The binder covers a surface of Competence protein J (ComJ), from Pseudomonadota, that is made largely of loops, with exposed aromatic rings, prolines and several acidic side chains.

Target sequence: MATTVGLEVSYGQLAVFASSLKQPFNDWTDQHVSQGFAWRPGSVSFRTMVEAGRHSIEIDVANHVGAIHADVVRVIEVPFESPADGAVEVGSIAETVPLSLPPGSFLLRCEFLQPAGGAGERVRLTFAKKDAPRFAVVRADPELSASGELLTTAQPAPG

Starting binder: MKELFEKRLKKLAEVHPELAEKAREFKKEYIKRFEEEGSKHGEDLVYINLESVLETYKRELRKAQ

A model of the two together, with the target as the first chain:
């Protein structure tokens, strides 16, 4: 069953990370911005469609990812290893909510949907159990340079 | 982005001036790094990273009570 949270994005990123990380955020490089995400084990940051604004984030845990609807404008997939305690956080940098995720290996799909009316930005995060998840920019928009090699490592943001 | 960062930095300086000074030093380092690299994303890259630095400090302050 999906959970929806509303939160404010201020600097163009959303985060998904293990709650135990002391330095949960990632150091962004040009390549990370161009590809739309910065990832390391236990932590991913996704570039949002707009730099700032209200976002509605639908979070779902599933056995597999489904078909991508035509109204979705950006789709990024990354591996995500849920920690042994299942304690994950999802949110903007300033505003996160806890998520209890079964331990183990997931494919994390981040979908950015076209806004409906004045409802603001819409994002869907799907955690699908998968033994060998892969990195992909499954659907790119004009702001991404999706056709090169993906940078699949990042340093933690300093603190 | 720049105006929001300066506003947040000013608020941080009111409660923890040493961390605010560290954040200013990271700002200088990020500007230098991205100018030297010829970054195509420019100032956006500076400020997306600075948000992460500031929020890491705020999370540490909340945990320390």
């Amino acid at each position: 069953m999906a959970t929806t949270v509303g939160l404010e994005v201020s600097y163009g990123q959303l985060a998904v990370f293990a709650s135990s990380l002391k330095q949960p955020f990632n150091d962004w490089t040009d390549q990370h911005v161009s590809q739309g995400f910065a990832w390391r084990p236990g932590s991913v940051s996704f570039r949002t469609m707009v730099e700032a604004g209200r976002h509605s984030i639908e979070i779902d845990v599933a056995n597999h990812v489904g078909a991508i609807h035509a109204d979705v404008v950006r789709v990024i997939e990354v591996p995500f290893e849920s920690p042994a305690d299942g304690a994950v956080e999802v949110g903007s940098i300033a505003e996160t909510v806890p998520l209890s995720l079964p331990p183990g290996s997931f494919l994390l799909r981040c979908e950015f949907l076209q806004p409906a009316g004045g409802a603001g930005e819409r994002v869907r995060l799907t955690f699908a159990k998968k033994d060998a998840p892969r990195f992909a920019v499954v659907r790119a928009d004009p702001e991404l340079s999706a056709s090169g090699e993906l940078l699949t490592t990042a340093q933690p943001a300093p603190g | 982005m720049k105006e929001l960062f300066e506003k947040r930095l000013k608020k941080l300086a009111e409660v923890h001036p040493e961390l605010a000074e560290k954040a200013r030093e990271f700002k200088k380092e990020y500007i230098k790094r991205f100018e030297e690299e010829g970054s195509k994303h420019g100032e956006d890259l500076v400020y997306i990273n600075l948000e992460s630095v500031l929020e890491t400090y705020k999370r540490e302050l909340r945990k320390a009570q």

The binder's third helix runs along target Y11, Q13, F25 and W28, while the loop before it meets target D30. All structures and binding effects described here are computed, and none is measured. Each design makes one or two swaps in the reference, the best binder up to that point.

## Positions 52 and 55

What happens with S52A and E55L? Binder S52 hydrogen-bonds to target Q13 and rests on F25, while E55 lies against target F25, I93 and A94. Predicted binding is weaker. L55 still reaches F25 and I93, but A52 only grazes its neighbours. Losing the serine hydroxyl may matter, though the swaps cannot be judged separately.

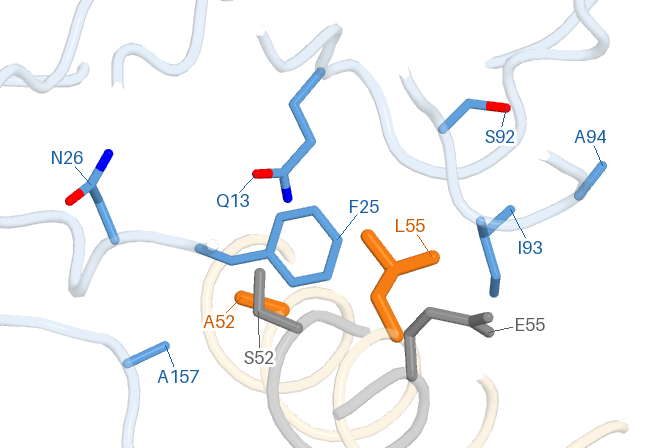
S52A and E55L near target Q13, F25 and I93, with old side chains gray, new ones orange and target residues blue. Each close-up shows one of several predicted models, with close polar atoms joined by dashes; the discussion ignores those that don't recur across predictions.

## Lysine at 59

Can lysine stand in for arginine, as in R59K? Binder R59 lies against target F17, P24 and F25 and forms a salt bridge with E89. The design underperforms in silico. K59 holds no lasting contact, so positive charge alone seems insufficient. Arginine's longer reach and flat guanidinium group probably let it touch the rings and the acid together.

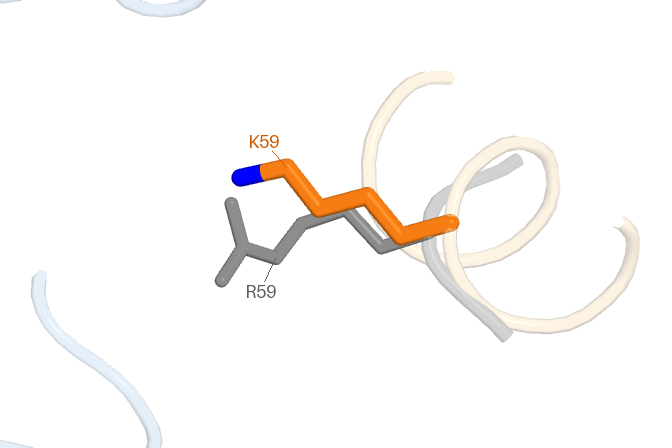
R59K, with the old binder laid onto the new pose and no target residue close enough to draw.

## Positions 1 and 47

How do M1H and Y47V fare? Binder M1 and Y47 both touch target Y11, and M1 also meets target E51. This is a poorer predicted binder. H1 hydrogen-bonds to target E51, but neither new side chain settles against Y11. Stripping cover from that ring is a plausible cost.

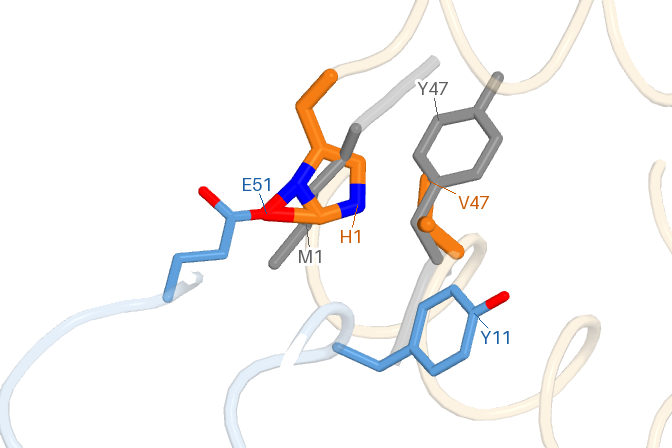
M1H and Y47V with target Y11 and E51.

## Positions 26 and 60

What do F26Y and E60Q do together? Binder F26 sits against target P158, and E60 only brushes target K22. The design is superior by the score and becomes the reference. Y26 keeps the proline contact, Q60 hydrogen-bonds to the backbone of target G159, and binder Y30 now reaches P158 too. A closer fit to this loop may explain the gain, but neither swap is tested alone.

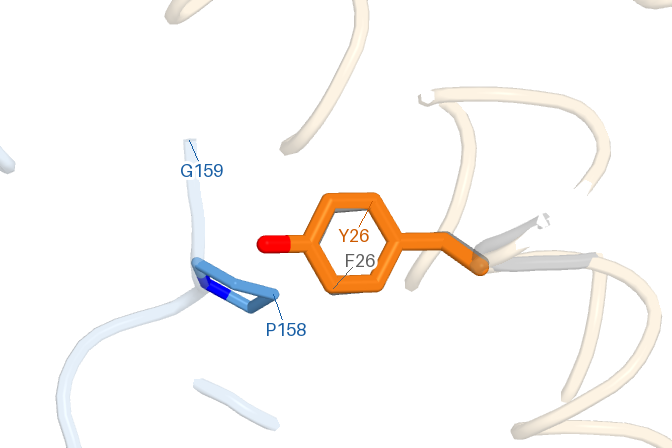
F26Y beside target P158 and G159.

## Aspartate at 59

What if R59D reverses the charge of the binder arginine that touches target F17, P24, F25 and E89? Predicted binding is much weaker. D59 loses the ring contacts and sits near E89, so an attraction probably becomes a repulsion.

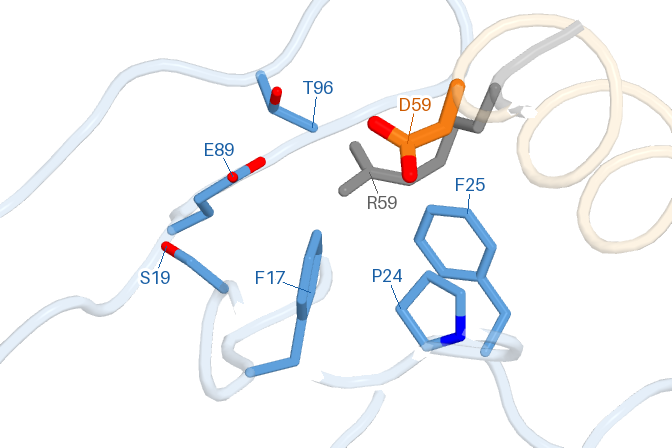
R59D with target F17, P24, F25 and E89.

## Positions 30 and 45

What comes of Y30R with L45V? Binder Y30 hydrogen-bonds to target D27 and touches P158, while L45 spans target W28, T29, D30 and V33. The pair is predicted to be damaging. R30 forms a salt bridge with D27 but leaves P158, and the shorter V45 scarcely reaches its patch. The new charge pair apparently cannot make up for the lost packing.

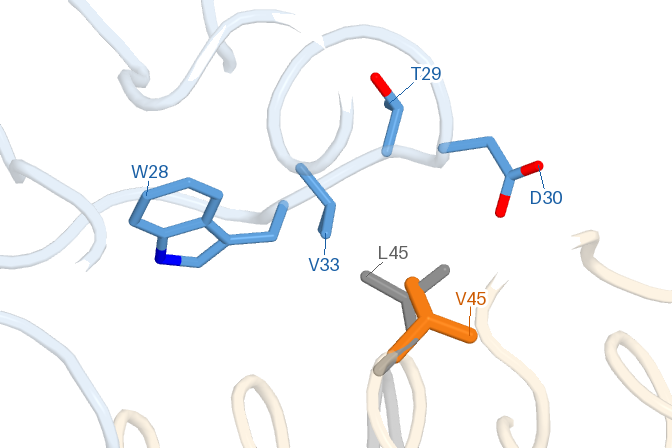
L45V facing target W28, T29, D30 and V33.

## Proline at 40

How does the binder's loop take K40P? K40 hydrogen-bonds to target D30 through its backbone. The design outperforms the reference in silico and replaces it. P40 has no backbone NH to donate and lies against D30 instead. Binder H41 and Q60 also lose hydrogen bonds involving backbone atoms, so the benefit may come from proline stiffening the loop in a suitable shape.

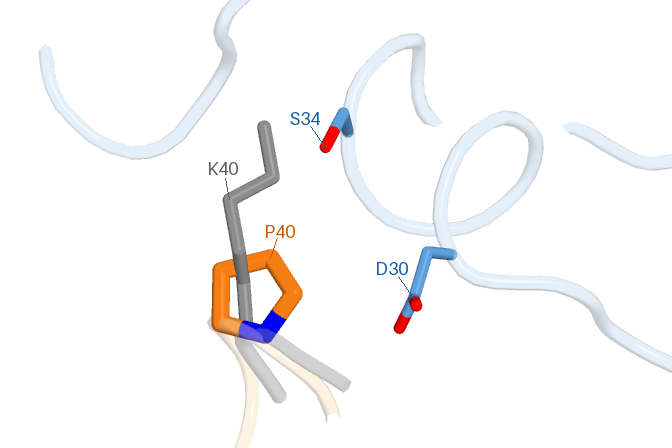
K40P near target D30 and S34.

## Tryptophan at 22

What does K22W do in the second helix, where binder K22 just skims target G159? The result is a far poorer predicted binder. W22 presses against G159, while binder Y30 loses packing with target D27 and P158. The bulky ring may nudge the helix out of place.

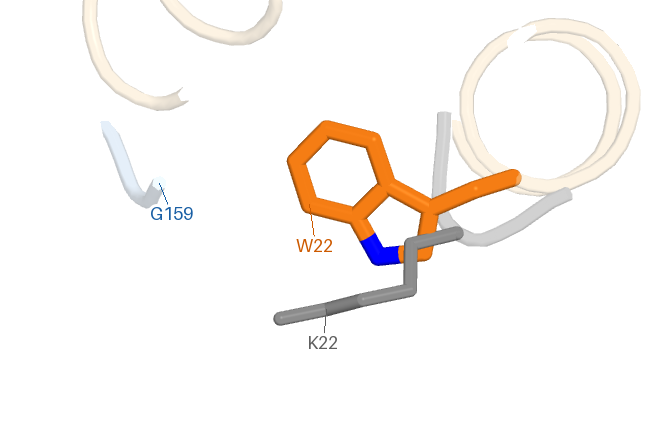
K22W beside target G159.

## Serines at 49 and 55

What follows from N49S and E55S? Binder N49 touches target D27 and W28 and hydrogen-bonds to the W28 backbone, while E55 meets target F25, I93 and A94. The design is far inferior by the score. S49 keeps that bond and adds one to D27, and S55 bonds to the I93 backbone. Yet packing on D27, W28 and A94 is lost, suggesting that the serines fill too little space.

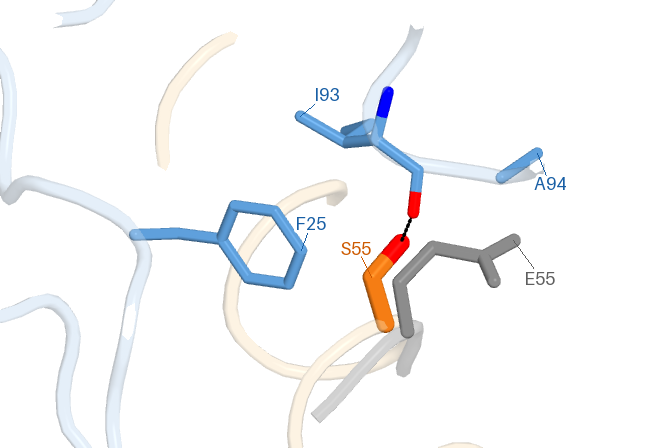
E55S with target F25, I93 and A94.

## Histidine at 59

How does R59H compare with the binder arginine that links target E89 to F17, P24 and F25? It underperforms in silico. H59 retains F17 and P24 and hydrogen-bonds to the backbone of target L21, but lacks the salt bridge and the F25 contact. Shorter and mostly uncharged, histidine seems to do only part of the job.

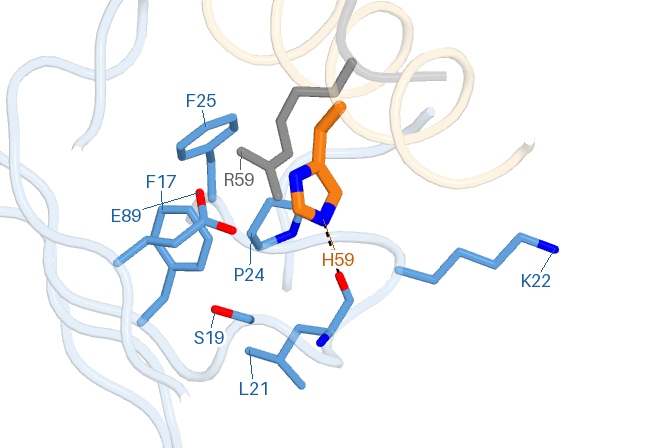
R59H among target F17, L21, P24, F25 and E89.

## Phenylalanine at 4

Does L4F matter, given that binder L4 rests on target Y11? The swap is predicted to be tolerated, with no clear change, and the reference stays. F4 touches the same ring while binder M1 loses its contact there. Either hydrophobic side chain appears to serve.

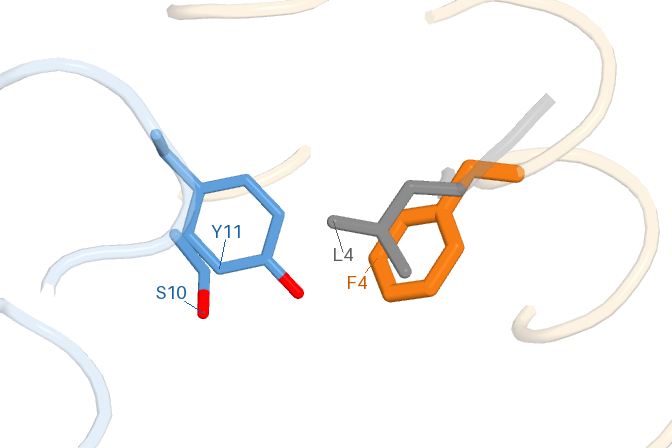
L4F near target S10 and Y11.

## Lysine at 51

What is the effect of E51K, where binder E51 lies against target Y11? It is predicted to be very damaging. K51 touches Y11 and I93, while binder E55 loses target F25. The contacts do not clearly explain so large a drop, though a long, positive side chain may suit this largely nonpolar spot badly.

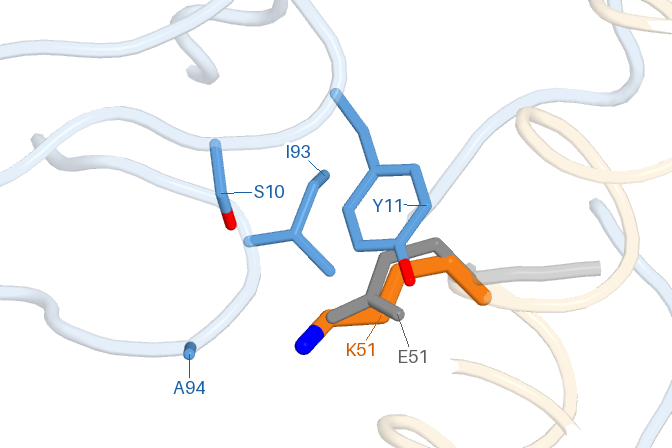
Binder E51K with target S10, Y11, I93 and A94.

## Asparagine at 60

What does shortening the amide with Q60N do? In the current reference, binder Q60 makes only glancing contact with target G159. The design is inferior by the score. N60 hydrogen-bonds to the backbone of target K22, while binder Y30 loses packing with D27 and P158. The new bond may favor a slightly different, less snug pose.

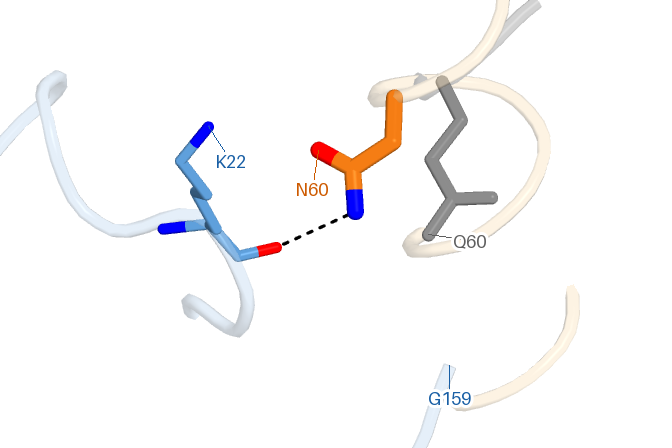
Q60N with target K22 and G159.

## Arginine at 22

What about K22R, at the binder lysine that skims target G159? Predicted binding is essentially unchanged, and the swap is not kept. R22 stays just as peripheral. Unlike tryptophan, a flexible, charged side chain can presumably turn toward solvent.

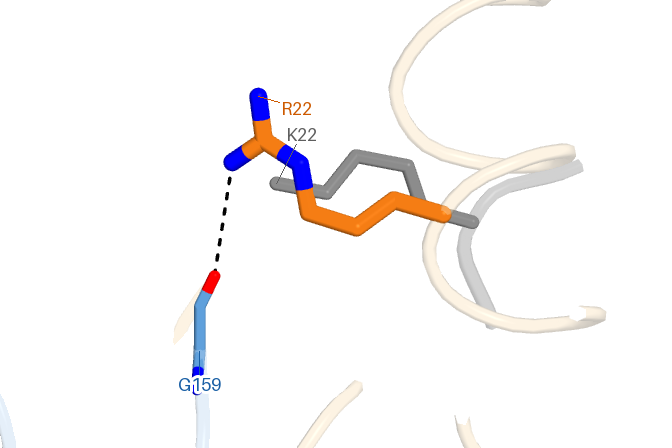
K22R near target G159.

## Serine at 49, asparagine at 55

How does N49S fare alongside E55N? Binder N49 holds target D27 and W28, and E55 lies across target F25, I93 and A94. The design underperforms badly in silico. S49 hardly reaches its partners, and N55 keeps only I93. Both designs containing N49S fall sharply, but both also shorten residue 55, so the cause remains open.

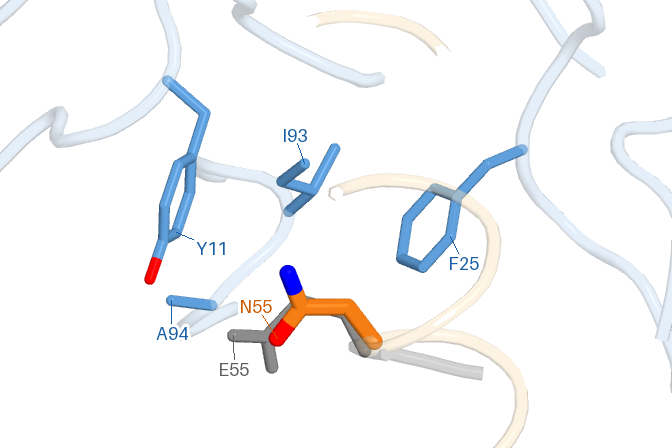
E55N with target Y11, F25, I93 and A94.

## Alanine at 51

What happens when E51A trims the binder glutamate beside target Y11? The swap is predicted to be advantageous, and this design becomes the reference. A51 still touches Y11, and binder L4 and I48 gain contact with target S10 and Q13 respectively, although R33 loses its salt bridge to D27. A small, neutral side chain probably lets the helix settle more comfortably than glutamate or lysine does.

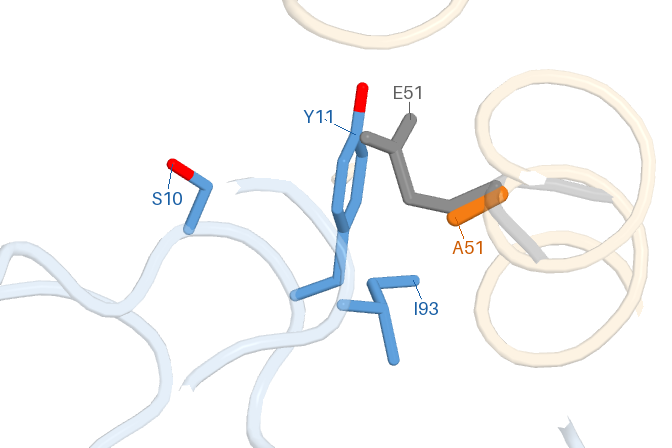
Binder E51A with target S10, Y11 and I93.

## Positions 49 and 51

What do N49D and A51L bring? Binder N49 hydrogen-bonds to target D27 and the W28 backbone, and A51 touches target Y11. Predicted binding is far weaker. D49 keeps the backbone bond but places a negative charge beside D27. L51 still meets Y11, while binder L4 and R8 lose their contacts with target S10. Repulsion, crowding or both could be responsible.

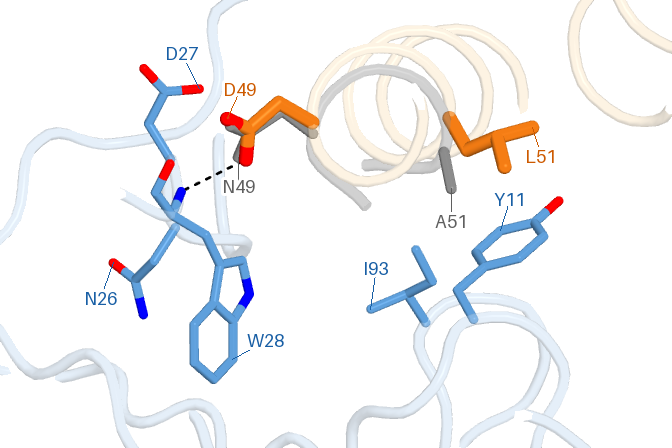
N49D and A51L with target Y11, D27, W28 and I93.

## What this target wants

The best design carries F26Y, K40P, E51A and E60Q. It is a far better predicted binder than the start, and its interface is modelled with confidence.

Final binder: MKELFEKRLKKLAEVHPELAEKAREYKKEYIKRFEEEGSPHGEDLVYINLASVLETYKRQLRKAQ

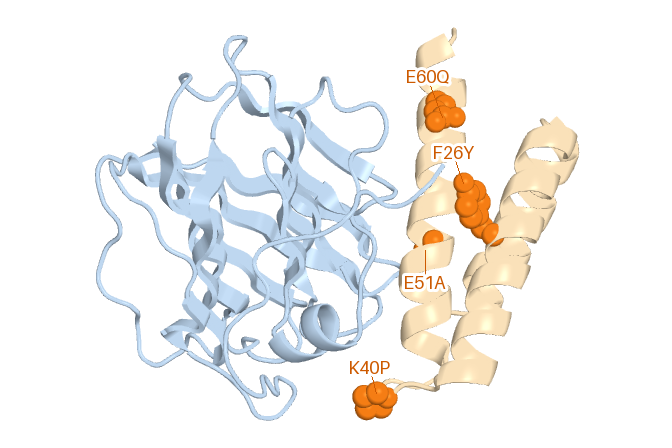
The final complex, with the target pale blue, the binder pale orange and side chains that differ from the start as orange spheres.

The predictions favor a third helix that fits the target closely. The clearest preferences, each from single swaps, are arginine at binder 59 to span target F17, P24 and E89, alanine at 51 beside target Y11, and proline at 40 against target D30. Glutamine is also preferred to asparagine at 60.

Paired swaps suggest, less firmly, keeping binder L45 and N49 against target W28, S52 by F25, and a long side chain at 55 across I93 and A94. They also point to aromatic rings at 26 and 30 for target P158. Binder position 4 accepts leucine or phenylalanine against Y11.

The predictions argue against an acid facing target E89 and probably D27, tryptophan at binder 22, lysine at 51, and trading packing for an extra hydrogen bond or salt bridge.